User: A phenylalanine on a beta strand lies in the site where a nanobody is modelled against the bacterial UPF0102 protein ACD_65C00206G0001. What holds the two together?

The target is MQNHGEKIAEKYLISLGYRILERNFRYKNWGEIDLICRYKNEFVFVEVRERNNLNFGRPEESVGREKFRKIARVARIYLSRNATDCDFRFEVVSIFNGKVYNLDTS

The starting nanobody is QVQLVESGGGLVQAGGSLRLSCAASGIDFFFFTMAWYRQDPGKQRALVARINVVDRTEYDDSVKGRFTISRDNAKNTVHLQMNSLKPEDTAVYYCNARRRIRGLDYWGQGTQVTVSS

A model of the two together, with the target as the first chain:
Amino acid sequence: MQNHGEKIAEKYLISLGYRILERNFRYKNWGEIDLICRYKNEFVFVEVRERNNLNFGRPEESVGREKFRKIARVARIYLSRNATDCDFRFEVVSIFNGKVYNLDTS
Amino acid sequence: QVQLVESGGGLVQAGGSLRLSCAASGIDFFFFTMAWYRQDPGKQRALVARINVVDRTEYDDSVKGRFTISRDNAKNTVHLQMNSLKPEDTAVYYCNARRRIRGLDYWGQGTQVTVSS
């Protein structure tokens, strides 16, 4: 089930020309990918981050490569099942006060 | 600061085995298709084996059944297990990392493999 922040992120990405392929893709207990998209011949695996508290940007999440490690395993499963051409990237869509304020791309 | 460093080459008798390794640094390894190429004097580099981001492999016909490419995303390494080596396998072997949609294409310095009769 898609939460409020994920719906905001989805509308934002569609407005940029992304095509939504999957929502809340999950594999075993490895994790979940909030949105899977196609854009300019690339798969895009999206994490949606909604910040509604006082502790934005916790230190243990400051290393960009490590934030994608968990969803990378799940992304590879999706690619293995659904793609001949496996070019891909990760994105984080950050939401504050109901609006997208940042888009981090790998 | 991208580096691909090959190791494991050397001199071996026909019928023997070698295991080439390539250690990658300065890239987000799991986005890259990894490959081994060979080069003979005066010729262009030719694909030997390729492994993509989901471990699908592709081999030149001359090495099928004898060579195995593998990758270890945790260690940022790709390997080429070379069995049943023949004198015609003698060449310099290069590690390649490619992320095509981004126009990224990196090469190692190569490692010599020499197979004697």

Expert: That residue is target Phe88, with numbering running sequentially along each chain rather than by an antibody scheme. All structures and outcomes here are computed predictions, not measurements.

In the binder's CDR1, Phe30 and Phe31 cover a patch including target Phe88 and Phe90, while Asp28 pairs with target Arg65. CDR2 meets the target helix bearing Arg76, Leu79 and Ser80, and CDR3 reaches target Glu42, Asp87 and Ser106. Each variant is compared with the working design, the best so far, which is initially this sequence.

User: I'm deciding whether to order F31L. Does it bind better or worse than the working design?

Expert: Far worse, by prediction. Binder Phe31 rests against target Phe88, Phe90 and Ser106, and with leucine there the nanobody cannot be placed reliably. Leucine is hydrophobic but smaller and branched, so it probably fills this aromatic patch poorly.

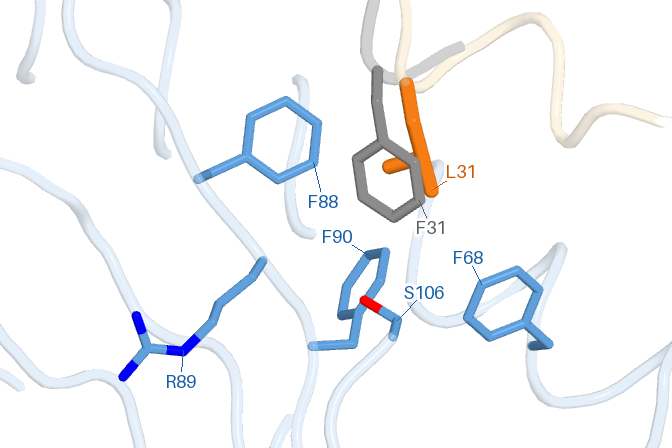
F31L is shown with the old side chain in gray, the new one in orange, and target residues including Phe88, Phe90 and Ser106 in blue. These views use one predicted model apiece and draw its polar contacts as dashes; the discussion ignores those that don't recur across predictions.

User: Does V54I hurt binding?

Expert: Yes, predicted binding drops. Binder Val54 lies against target Arg76, Leu79 and Ser80. Isoleucine keeps Arg76 and Leu79 but trades Ser80 for target Cys86. Its extra carbon may make it sit less comfortably on the helix.

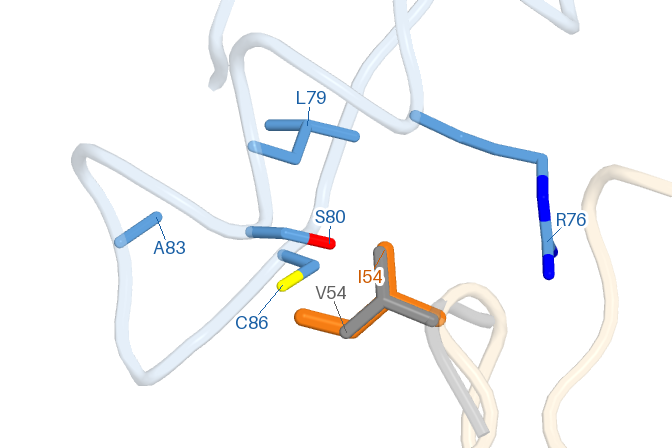
V54I is shown with target Arg76, Leu79, Ser80 and Cys86.

User: Determine whether binding rises after R56L.

Expert: No, it is predicted to fall steeply. Binder Arg56, in CDR2, hydrogen bonds to the backbone of target Ser80 and Ala83, where the helix gives way to a loop. A leucine side chain cannot make those bonds, which may be why no dependable pose emerges.

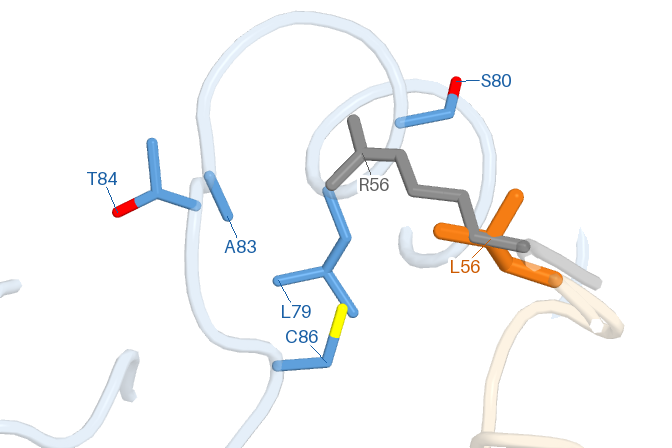
R56L is shown with target Ser80, Ala83 and Thr84.

User: Predict the consequence of R102Y for target engagement.

Expert: Probably much weaker engagement. Binder Arg102, in CDR3, forms a salt bridge with target Glu42, despite the nearby positive charge of target Arg89. Tyrosine keeps a hydrogen bond to the backbone of target Ser106 and leans on that residue, but loses the bridge. Binder Arg99 also loses its bond to the target Phe88 backbone. New packing of binder Arg56 on target Thr84 and binder Ile101 on target Arg89 apparently cannot compensate.

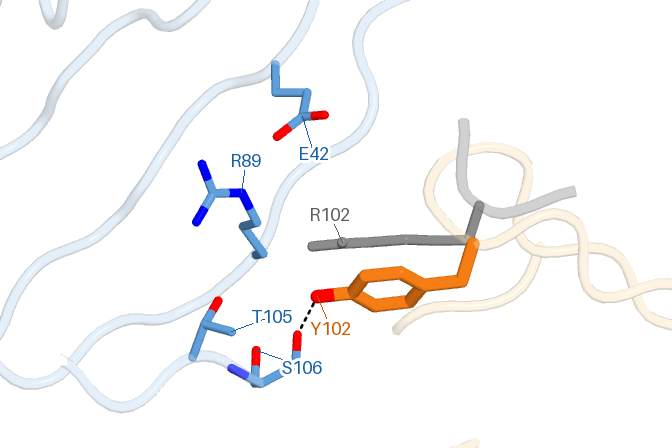
R102Y is shown with target Glu42, Arg89 and Ser106.

User: Would D28N bind better or worse if I ordered it?

Expert: Worse, as modelled. Binder Asp28 forms a salt bridge with target Arg65, whereas asparagine makes no lasting contact. Their sizes are similar, so the lost charge is the likely cause, even though binder Phe31 gains contact with target Arg89.

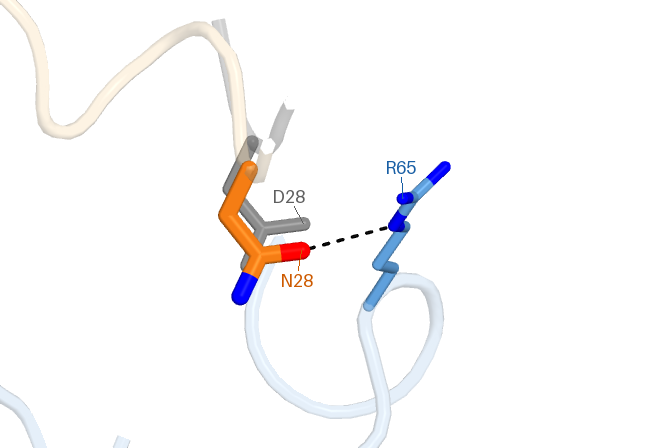
D28N is shown with target Arg65.

User: Does D55E hurt binding?

Expert: Yes, it is predicted to. Binder Asp55, in CDR2, pairs with target Arg76, but glutamate finds no steady partner. The charge is unchanged, which suggests that the longer side chain puts it in a less useful place.

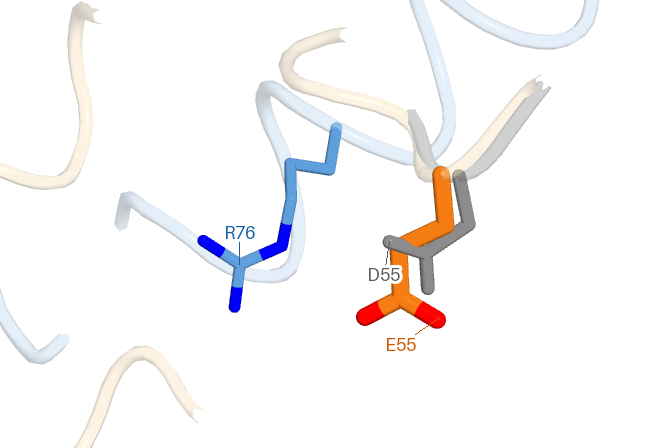
D55E is shown with target Arg76.

User: Does binding rise after F30M?

Expert: Yes, predicted binding rises, and F30M joins the working design. Binder Phe30 touches target Ala72 and Phe90, while methionine here keeps only Phe90. A flexible hydrophobic chain may settle more easily than a ring, but the contacts themselves don't explain the gain.

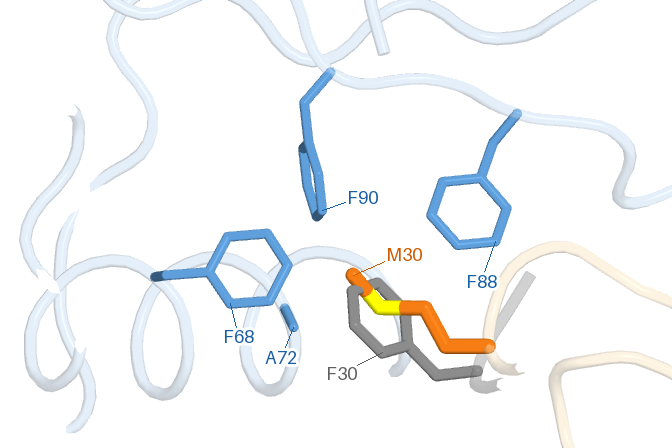
F30M is shown with target Phe68, Ala72, Phe88 and Phe90.

User: What do you predict for engagement with V53Q?

Expert: Probably stronger engagement, so V53Q is carried forward alongside F30M. Binder Val53, in CDR2, bonds through its backbone to target Arg76 and sits against target Cys86 and Phe88. Glutamine preserves all this and adds hydrogen bonds to the Cys86 backbone and target Asp87. Its amide seems to suit this polar loop bordering the hydrophobic patch. Binder Met30 also gains contact with target Phe88, and binder Val54 with target Cys86.

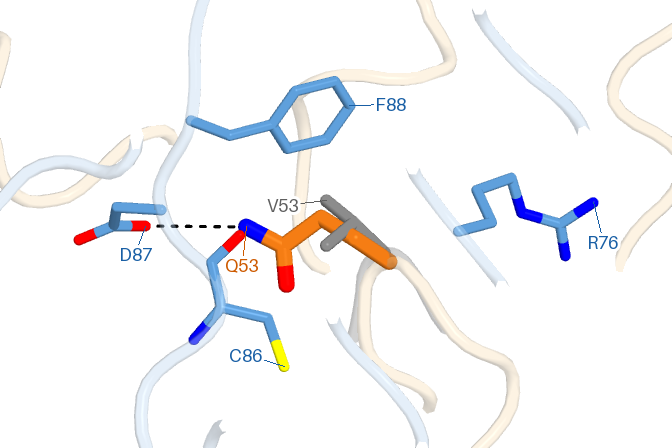
V53Q is shown with target Arg76, Cys86, Asp87 and Phe88.

User: I'm considering F31W. Is it better or worse than the working design?

Expert: Predicted binding is far worse. Binder Phe31 still nestles against target Phe88, Phe90 and Ser106, but the tryptophan variant has no trustworthy placement. Being aromatic is apparently not enough, and the larger ring system may not fit.

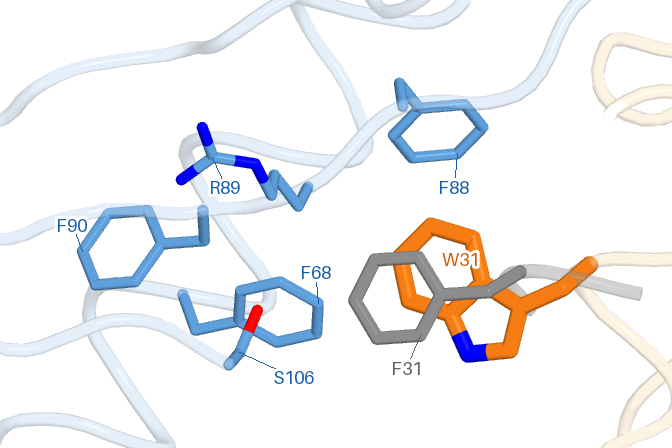
F31W is shown with target Phe68, Phe88, Phe90 and Ser106.

User: Does R100M hurt binding?

Expert: No, computed binding is essentially unchanged, and the working design keeps arginine. Binder Arg100, in CDR3, now forms salt bridges with target Asp85 and Asp87, while methionine has no persistent contact. Those bridges may bring little net benefit, as often happens when water competes for surface charges.

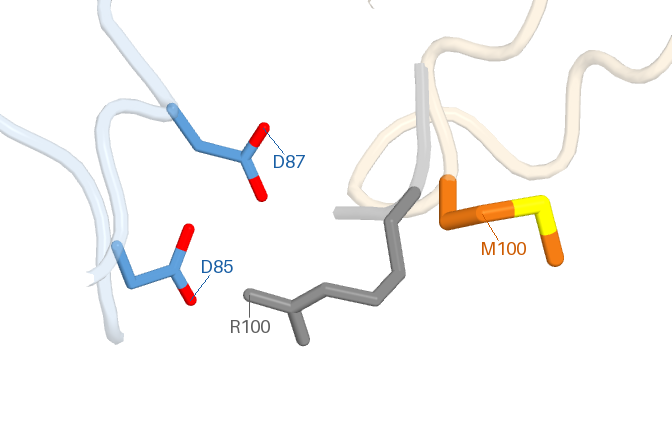
R100M is shown with target Asp85 and Asp87.

User: Determine whether binding rises after F31G.

Expert: No, it falls sharply in the prediction. Glycine removes the binder ring that meets target Phe88, Phe90 and Ser106, and the pose becomes uncertain. It probably leaves that patch uncovered and may also loosen CDR1.

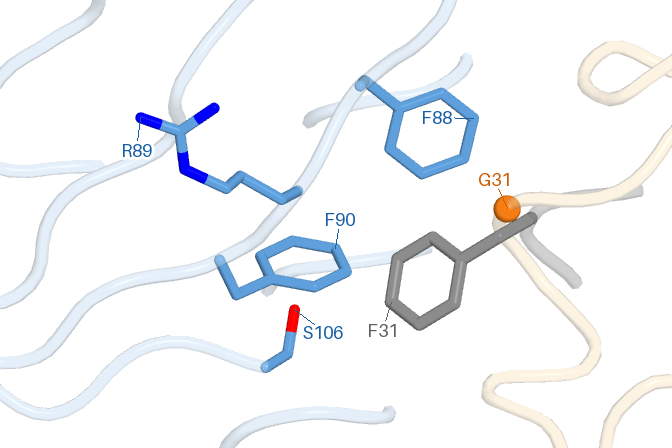
F31G is shown with target Phe88, Phe90 and Ser106.

User: Predict what F31Y does to engagement.

Expert: Much weaker engagement is expected. The pose shifts, and binder Tyr31 leaves target Phe88 and Ser106. It keeps target Phe90, touches target Phe68, Glu91 and Val92, and hydrogen bonds to target Glu47. Binder Val54 also loses target Cys86. The added hydroxyl plausibly needs a polar partner and finds one only at the expense of the original fit.

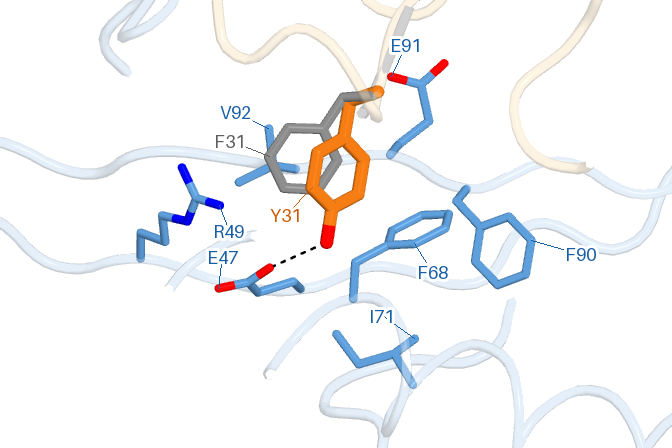
F31Y is shown with target Glu47, Phe68, Phe90, Glu91 and Val92, with the old binder laid onto the new pose.

User: If I order F31M, should I expect better or worse binding?

Expert: Worse, by prediction. Binder Met31 reaches the same target residues as the ring: Phe88, Phe90 and Ser106. Elsewhere, binder Ile101 gains a backbone hydrogen bond to target Asp87, and binder Arg100 loses its bridge to that residue. Methionine seems able to occupy the space without matching the flat, rigid surface of phenylalanine.

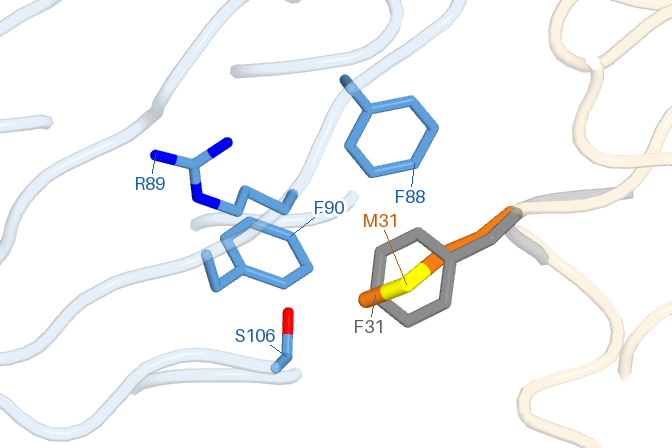
F31M is shown with target Phe88, Phe90 and Ser106.

User: Does Q53L hurt binding?

Expert: Yes, predicted binding suffers badly, and no convincing complex forms in the model. Leucine lacks the amide with which binder Gln53 bonds to target Asp87 and the Cys86 backbone. Valine lacks it too and still holds a pose, so leucine's bulkier, differently branched shape probably contributes.

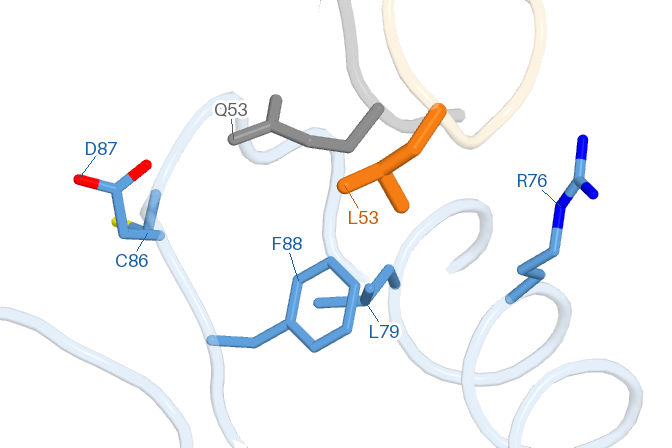
Q53L is shown with target Arg76, Cys86, Asp87 and Phe88.

User: Does binding rise with V54K?

Expert: No, a large fall is predicted. Binder Val54 now contacts target Arg76, Leu79 and Cys86, whereas the lysine variant cannot be positioned with any certainty. A long, positive side chain is likely unwelcome beside both the charge of Arg76 and the hydrophobic Leu79.

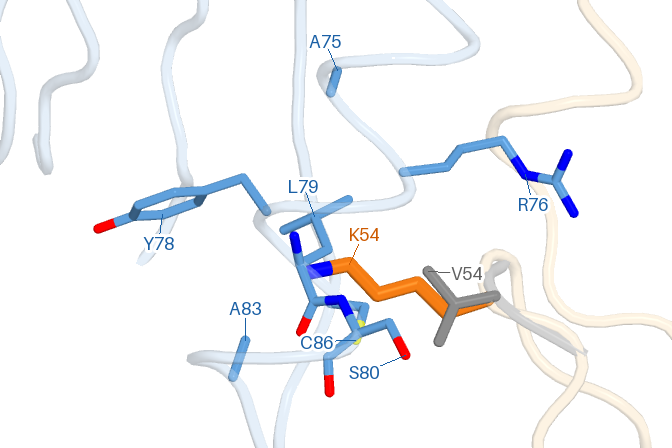
V54K is shown with target Arg76, Leu79 and Cys86, with the variant laid onto the earlier design's pose.

User: Predict the consequence of Q53H for engagement.

Expert: Probably much weaker engagement. Binder His53 keeps the hydrogen bonds to target Arg76 and the Cys86 backbone and still touches target Phe88. However, it loses glutamine's bond to target Asp87, and its packing moves from Cys86 to target Leu79.

Binder Val54 also loses target Cys86, and binder Arg100 loses its bridges to target Asp85 and Asp87. New hydrogen bonds, from binder Asn52 to the target Thr84 backbone and from the backbones of binder Arg100 and Ile101 to target Asp87, don't rescue it. Since R100M suggests those bridges are dispensable, a poor fit of the rigid ring against the loop is the likelier cause.

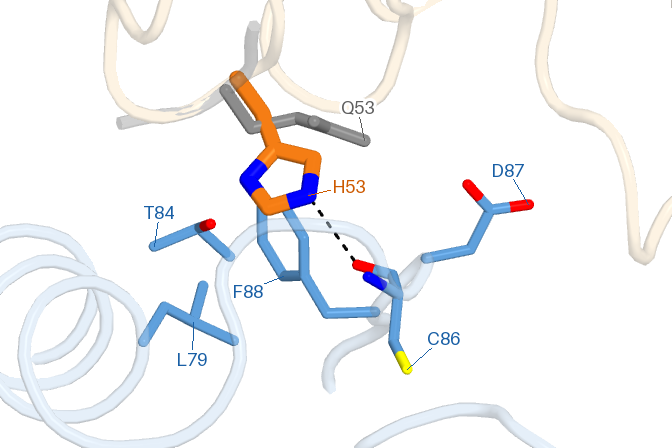
Q53H is shown with target Leu79, Thr84, Cys86, Asp87 and Phe88.

User: Which design is best overall?

Expert: It is F30M/V53Q, predicted to bind far better than the starting nanobody, with a confidently modelled interface.

Its sequence is QVQLVESGGGLVQAGGSLRLSCAASGIDFMFFTMAWYRQDPGKQRALVARINQVDRTEYDDSVKGRFTISRDNAKNTVHLQMNSLKPEDTAVYYCNARRRIRGLDYWGQGTQVTVSS

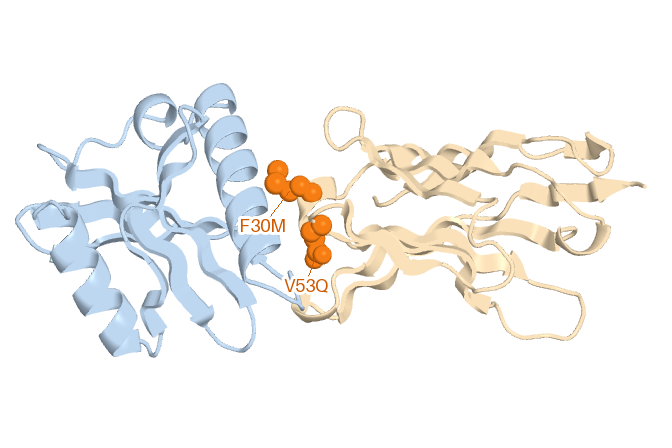
The whole complex is shown with the target in pale blue, the binder in pale orange and the F30M/V53Q side chains as orange spheres.

User: What does this target want from a binder?

Expert: The predictions favor closely fitted hydrophobic cover over target Phe88 and Phe90, surrounded by well-placed polar contacts. Binder position 31 prefers phenylalanine to every replacement tried. Position 30 does better with methionine, which in the final model touches target Phe68, Ala72, Phe88 and Phe90.

In the binder's CDR2, they favor Gln53 for hydrogen bonding to target Cys86 and Asp87, compact Val54 against the helix, short, acidic Asp55 opposite target Arg76, and Arg56 for the backbone at the helix's end. In CDR3, Arg102 is favored opposite target Glu42, while position 100 tolerates losing its charge. Binder Asp28 is preferred to asparagine, although its bridge to target Arg65 is not among the final contacts.

They argue against resizing the binder's ring at 31 or adding a hydroxyl to it, placing leucine or histidine at 53, adding bulk or positive charge at 54, lengthening the acid at 55, and giving up the arginines at 56 and 102.